# Editing a nanobody against a bacterial GntR family regulator

The starting design was a 117-residue nanobody, modelled against a bacterial transcriptional regulator of the GntR family. It sat across a patch of helices and loops, using part of its framework as well as its three binding loops, CDR1, CDR2 and CDR3. All structures and outcomes here are model predictions, and experiments might show different effects.

Target sequence: MLIIVDPHSGVPVYRQLMDQIKFHITTGLLKPGDELPSTRTLSSELGVNPMTISKAYSFLEREDVVERRPGRPLVVKSLPGETIKDKKMDQLKESLSSTVTMVKQLGIEYEEALKTFRELLEDKSDATAHYKEDDK

Starting nanobody: QVQLVESGGGLVQSGDSLRLSCTASGRTFGIDFMGWYRQAPGKRRELVADITRSGGTDYADSVKGRFTISRDNTKDTVYLQMNSLKPEDTAVYYCNAADPRSLGEYWGKGTQVTVSS

Modelled complex:
């Protein structure tokens, strides 16, 4: 499982851990029934104190994305399709929040913003090509 | 809601000691983790020390052997004893508390620690 920790990012390491694990769950890299590494194993792999990993795992358990089993590793839960959809939409909303702020600050009209977003969604190519032509 | 109030910051000389405290108030019954982060000028915030309700501790490598975190669960207070202070320890020190049961993360407003050479 790929996890990249930056202790100097300004975001607490346990927050970085839990956010990346949730991202892997929602993208399907971690599937229902998959086991998370033990706190000791992940601590060794990342160079992070086991207590920090335990903190992240406690938040994940409370959010009901993983299940604690006595004497066994945490396991990724099988979530209802509606719950998975809600989590995906939450991630999309978070990503769009800064974009919406920028749209308002630039004074871009509502319908133009919607049209632009629709065009980006309909573009099957890598979206990076079209904004390289802007010299703003 | 939980409020965290830090105290004990100040200006000291290299080699001196200083003790920070942080008291949690409000809905504190679920707080399992309390600790200290710091942010030096021009740097991002980093962990200094963390402690669980049961007494498990974690320290940044840069402070091991010099700093000691402790906790009084009856007062919902965490302490940071900072010995052998160095100019590199100069930062705003923030108290942090975490309550996973309520998905709570709480931060104090910070206390300045300045270590002159």
């Amino acid at each position: 499982m790929l996890i990249i920790v930056d202790p100097h990012s300004g975001v607490p390491v346990y927050r970085q851990l839990m956010d990346q694990i949730k991202f892997h769950i929602t993208t399907g890299l971690l599937k229902p029934g998959d086991e998370l590494p033990s706190t000791r194993t992940l601590s060794s792999e990342l160079g992070v104190n086991p207590m920090t990993i335990s903190k992240a795992y406690s938040f994940l358990e409370r959010e009901d994305v993983v299940e604690r089993r006595p004497g066994r590793p945490l396991v990724v839960k099988s979530l209802p399709g509606e719950t998975i959809k809600d989590k995906k939409m939450d991630q999309l909303k978070e990503s769009l929040s800064s974009t919406v702020t920028m749209v308002k600050q630039l004074g871009i009209e509502y319908e133009e913003a919607l049209k632009t977003f629709r065009e980006l969604l309909e573009d099957k190519s890598d979206a990076t090509a079209h904004y390289k032509e802007d010299d703003k | 809601q939980v409020q965290l109030v830090e105290s004990g910051g100040g200006l000291v000389q290299s080699g001196d000691s200083l003790r920070l405290s942080c008291t949690a108030s409000g809905r504190t019954f679920g707080i399992d983790f309390m600790g200290w982060y710091r942010q030096a000028p021009g740097k991002r915030r980093e962990l200094v020390a963390d402690i669980t309700r049961s007494g498990g501790t974690d320290y940044a490598d840069s402070v091991k052997g010099r700093f000691t975190i402790s906790r009084d669960n009856t007062k919902d207070t965490v302490y940071l004893q900072m010995n052998s202070l160095k100019p590199e320890d100069t930062a705003v020190y923030y108290c942090n508390a975490a309550d996973p049961r309520s998905l709570g993360e709480y931060w104090g407003k910070g206390t300045q620690v300045t270590v002159s050479s």

Residues are numbered sequentially along each chain, not by an antibody scheme.

The binder's F33 in CDR1 and D50 in CDR2 both met the target's M51 and K55, with D50 forming a salt bridge to the lysine. Also in CDR2, T52 rested on the target's M51, and D58 hydrogen-bonded to the target's N49 and T52.

In CDR3, A98, P100 and L103 gathered around the target's F59, while E105 engaged the target's Y14 and R15. Framework residues Y37 and W107 lay against the target's P12, and R44 and R45 reached the neighbouring loop residues H8 to G10.

Each candidate was made from the best design so far, called the working design, and compared with it. All edits were to the binder.

## D58G

The interface after D58G was predicted to be less stable. The CDR2 aspartate had hydrogen-bonded to the target's N49 and T52 and leaned on N49 and M51. With glycine, the model could not place the binder reliably. Glycine has no side chain to make those bonds, so the edit probably removed a polar anchor. The working design kept D58.

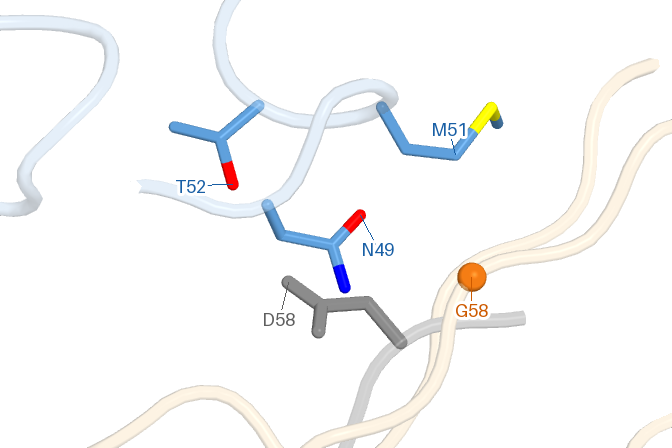
D58G near the target's N49, M51 and T52, with the old side chain in gray, the new in orange and target residues in blue. Only one of the repeated predictions is pictured each time, with dashes for its possible hydrogen bonds; only those that persist from model to model count as bonds in the text.

## D50M

Next came D50M, which was predicted to hurt binding. In CDR2, D50 had touched the target's M51 and paired with K55, whereas the variant had no dependable binding pose. Methionine might seem a good neighbour for another methionine, but it cannot balance a lysine's positive charge. Losing the salt bridge was the likely cost, and the edit was dropped.

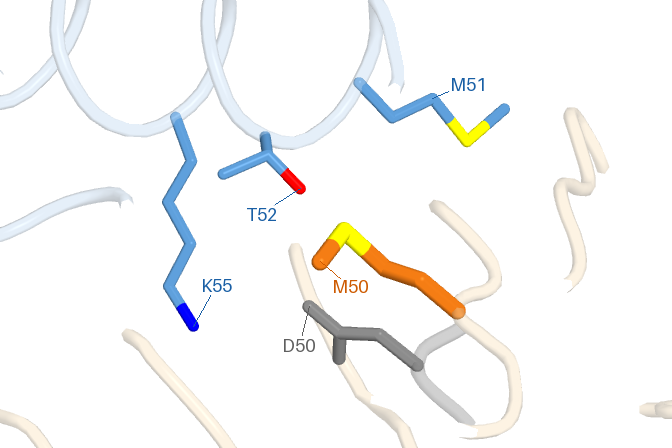
D50M beside the target's M51, T52 and K55.

## G56I+L103F+G104A

Here is what G56I+L103F+G104A did: it sharply lowered predicted affinity. G56 in CDR2 had only grazed the target's M51, and G104 in CDR3 had only grazed F59. L103 had nestled against the target's F59, R62 and E63.

All three edits added bulk, and the resulting pose was uncertain. Crowding was a possible cause, but this candidate could not show which edit was responsible. None was carried forward.

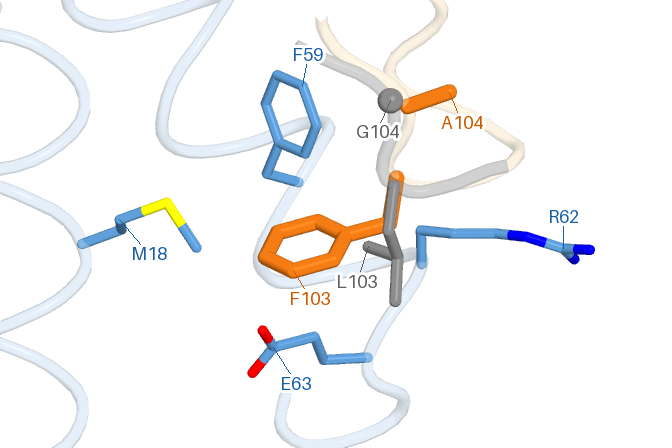
The L103F+G104A edits with the target's M18, F59, R62 and E63.

## F33Y+D50W+G104F

With F33Y+D50W+G104F, the binder was expected to grip the target far less well. F33 and D50 had shared the target's M51 and K55, while G104 lay at the edge of F59. No convincing pose emerged for the variant.

Tryptophan removed the charge partner of the target's K55, and phenylalanine put a ring where there had been no side chain. Either could have done harm, and the tyrosine's effect could not be separated from theirs. The working design stayed as it was.

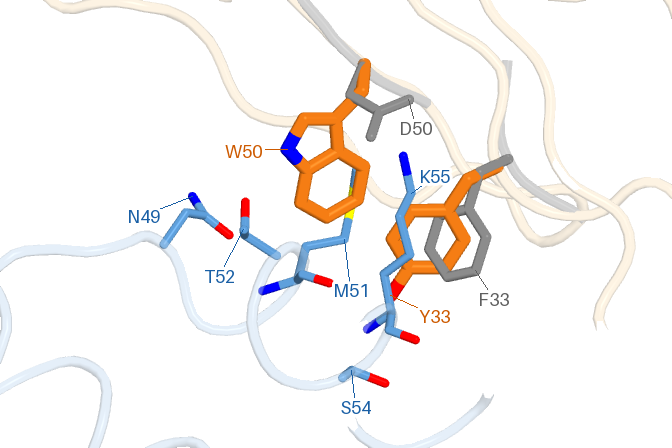
F33Y+D50W, laid onto the earlier design's pose, near the target's N49, M51, T52, S54 and K55.

## L103V

Against the target, the L103V variant was predicted to perform far worse than the working design. Leucine had spanned the target's F59, R62 and E63, and with valine the model found no settled placement. Valine is also hydrophobic, but it is shorter and branches nearer the backbone, which suggested that shape mattered here. Leucine was retained.

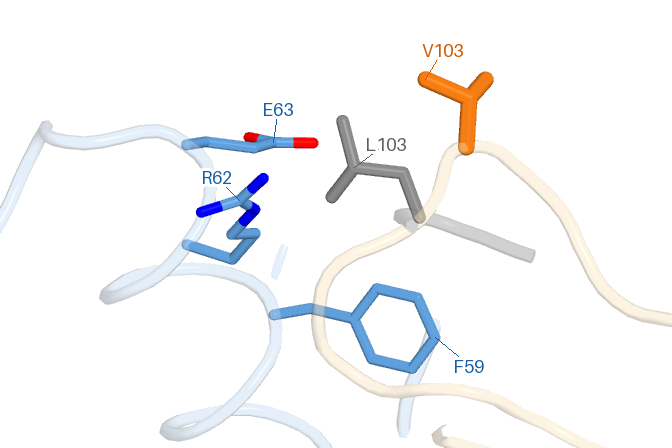
L103V, laid onto the earlier design's pose, with the target's F59, R62 and E63.

## D50E

After D50E, the modelled interface was more stable. Glutamate kept both the contact with the target's M51 and the salt bridge to K55. Elsewhere, the binder's E46 gained a hydrogen bond to the target's H8, while the binder's R44 stopped resting on that histidine.

Unlike methionine or tryptophan, glutamate preserved the negative charge. Its extra carbon may have let it meet the lysine more comfortably, although the partners at this position were unchanged. D50E entered the working design.

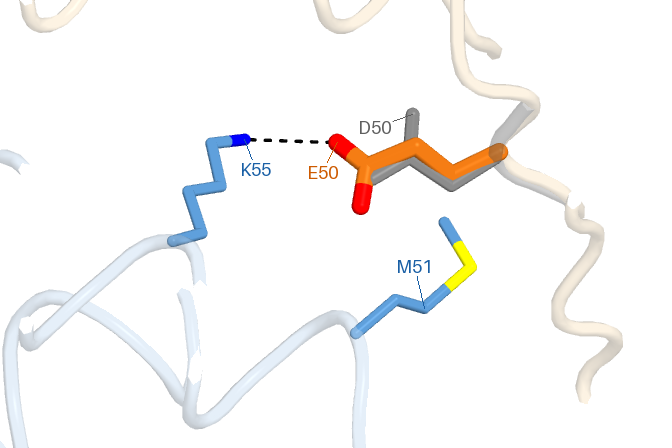
D50E with the target's M51 and K55, the old binder laid onto the new pose.

## G104V

Then came G104V, which was predicted to hurt binding badly. The CDR3 glycine had hardly met the target's F59, yet valine left the binder without a credible pose. Lost contacts could not explain this. Glycine permits backbone shapes and tight spacing that other residues resist, and the loop may have needed that freedom. The edit was set aside.

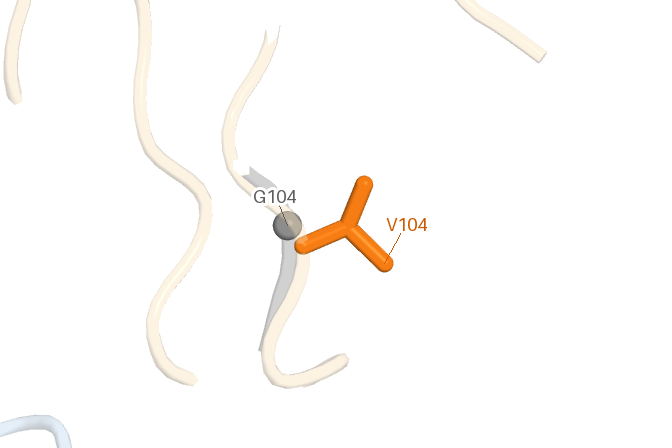
G104V, with no target residue close enough to be drawn.

## G104A

As for G104A, it lowered predicted affinity. Alanine brushed the target's F59 as lightly as glycine had, so the contacts offered no explanation. The smaller penalty than with valine fitted the idea of a loop with little tolerance for a side chain here. G104 stayed.

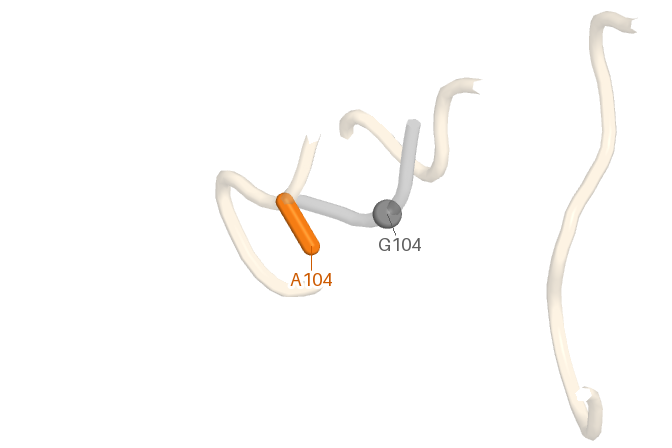
G104A, with no target residue near enough to appear.

## F33Y

With F33Y, the binder was predicted to grip the target better. In the working design, F33 lay against the target's K55, and tyrosine did the same, so no new contact accounted for the gain.

An aromatic ring can cover the hydrocarbon stem of a lysine, and the added hydroxyl may have suited the polar surroundings. Its earlier appearance alongside D50W+G104F had shown little about its own effect. F33Y joined D50E in the working design.

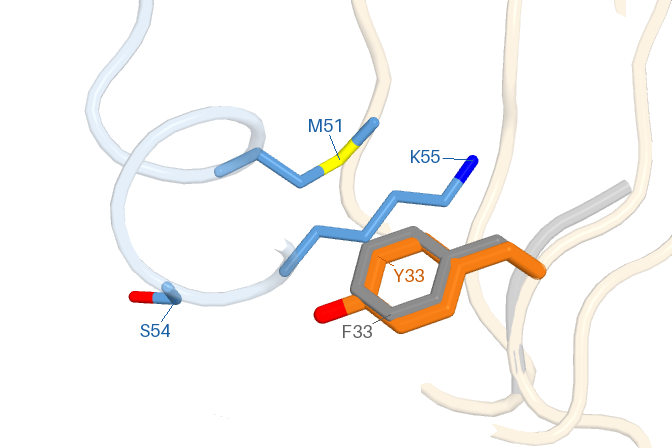
F33Y near the target's M51, S54 and K55.

## L103H

The L103H variant was expected to perform far worse against the target than the working design. The leucine had fitted against the target's F59, R62 and E63, but the histidine variant could not be positioned with confidence. A flat, polar ring was probably a poor replacement for a branched hydrocarbon. Together with the valine result, this pointed to a need for both leucine's shape and its nonpolar surface, and L103 remained.

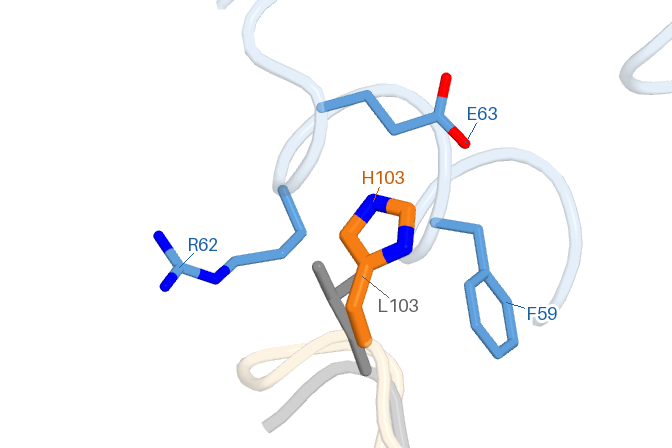
L103H with the target's F59, R62 and E63.

## Y33E

The interface after Y33E was computed to be much less stable. Tyrosine had rested on the target's K55, and glutamate gave no trustworthy pose. An acid near a lysine can look attractive, but the binder's E50 already supplied that pairing. The edit probably gave up useful ring packing and brought like charges together. It was not kept.

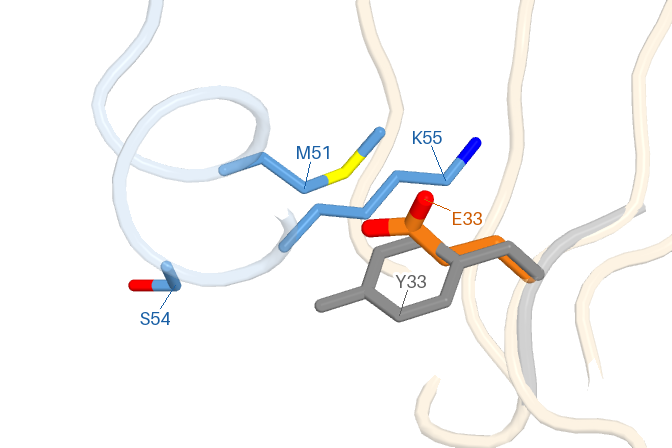
Y33E, laid onto the earlier design's pose, near the target's M51, S54 and K55.

## N96R

Next was N96R, predicted to hurt binding severely. This CDR3 asparagine had made only glancing contact with the target's K55, and with arginine the binder's placement became doubtful. A long, positive side chain may have repelled the lysine or crowded its surroundings. The working design kept N96.

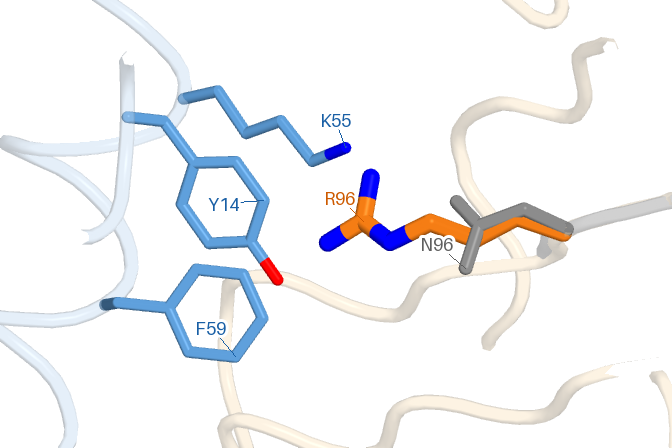
N96R, laid onto the earlier design's pose, with the target's Y14, K55 and F59.

## D58Y

Here is what D58Y did: it greatly reduced predicted affinity. Tyrosine still lay against the target's N49, but aspartate's hydrogen bonds to the target's N49 and T52 were gone. The backbone of the binder's T57 also lost its bond to N49.

Neither removing the side chain nor replacing it with a ring had helped, suggesting that this spot needed a compact hydrogen-bonding group. D58 was retained.

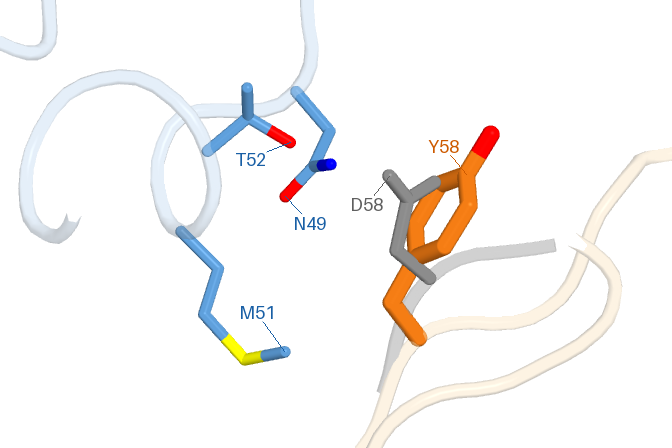
D58Y beside the target's N49, M51 and T52.

## T52H+G56V+D99E

With T52H+G56V+D99E, the binder's modelled grip on the target improved. In CDR2, histidine kept the contact that threonine had made with the target's M51, and valine pressed against that methionine where glycine had only skimmed it. In CDR3, D99 had no consistent partner, while E99 just reached the target's F59.

Fuller coverage of the nonpolar methionine was a plausible reason, but no edit was tested alone, so none could take the credit. The similar G56I had likewise appeared only in combination. All three edits were carried forward.

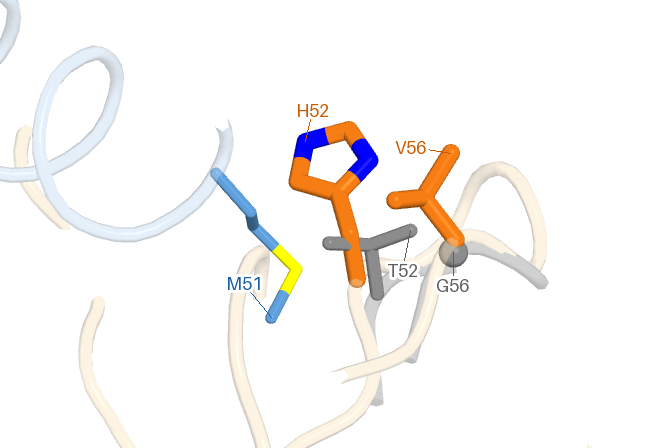
The T52H+G56V edits around the target's M51.

## Y33D

Against the target, the Y33D variant was predicted to fall far short of the working design. By now, Y33 lay against the target's M51 and K55 and hydrogen-bonded to the K55 backbone. Aspartate still touched K55 and even formed a salt bridge with it, but lost the methionine contact and the backbone bond. As with glutamate, charge apparently could not replace the ring. Y33 stayed.

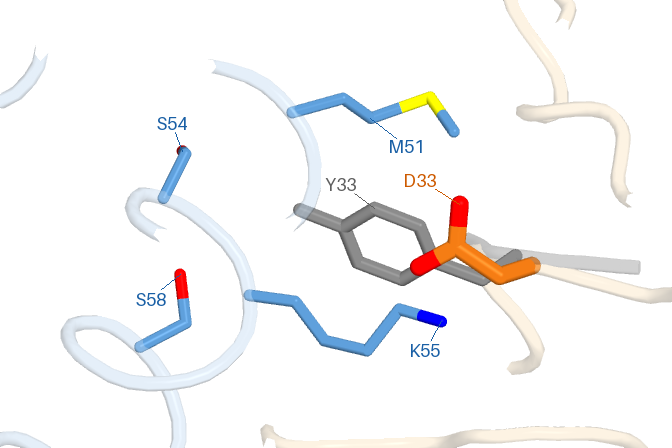
Y33D with the target's M51, S54, K55 and S58.

## The resulting design

The best design overall carried F33Y+D50E+T52H+G56V+D99E. It was predicted to bind far better than the starting design, and its interface was modelled with confidence.

Final nanobody: QVQLVESGGGLVQSGDSLRLSCTASGRTFGIDYMGWYRQAPGKRRELVAEIHRSGVTDYADSVKGRFTISRDNTKDTVYLQMNSLKPEDTAVYYCNAAEPRSLGEYWGKGTQVTVSS

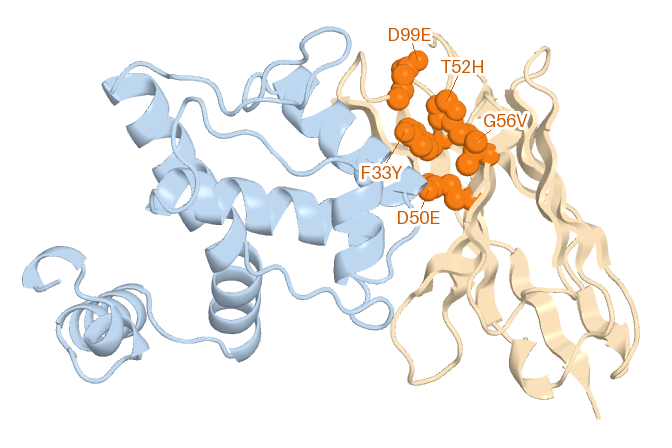
The whole final complex, with the target in pale blue, the binder in pale orange and the side chains that differ from the start as orange spheres.

## What this target wants from a binder

The predictions favored surrounding the target's M51 and K55 with an aromatic ring at binder position 33, preferably tyrosine, and an acid at 50, preferably glutamate. The binder's H52 and V56 completed the cover over M51, though they were favored only as a set with E99. Aspartate was preferred at 58, where it hydrogen-bonded to the target's N49.

In CDR3, the predictions favored leucine at 103, finally resting on the target's R62 and E63, and glycine at 104. Other contacts persisted without being tested. The binder's A98 and P100 lay on the target's F59, the R101 backbone bonded to R62, E105 engaged Y14 and R15, and Y37 and W107 met P12.

The changes to avoid, on these predictions, were acids at 33, loss of the charge at 50, glycine or tyrosine at 58, arginine at 96, valine or histidine at 103, and even a small side chain at 104.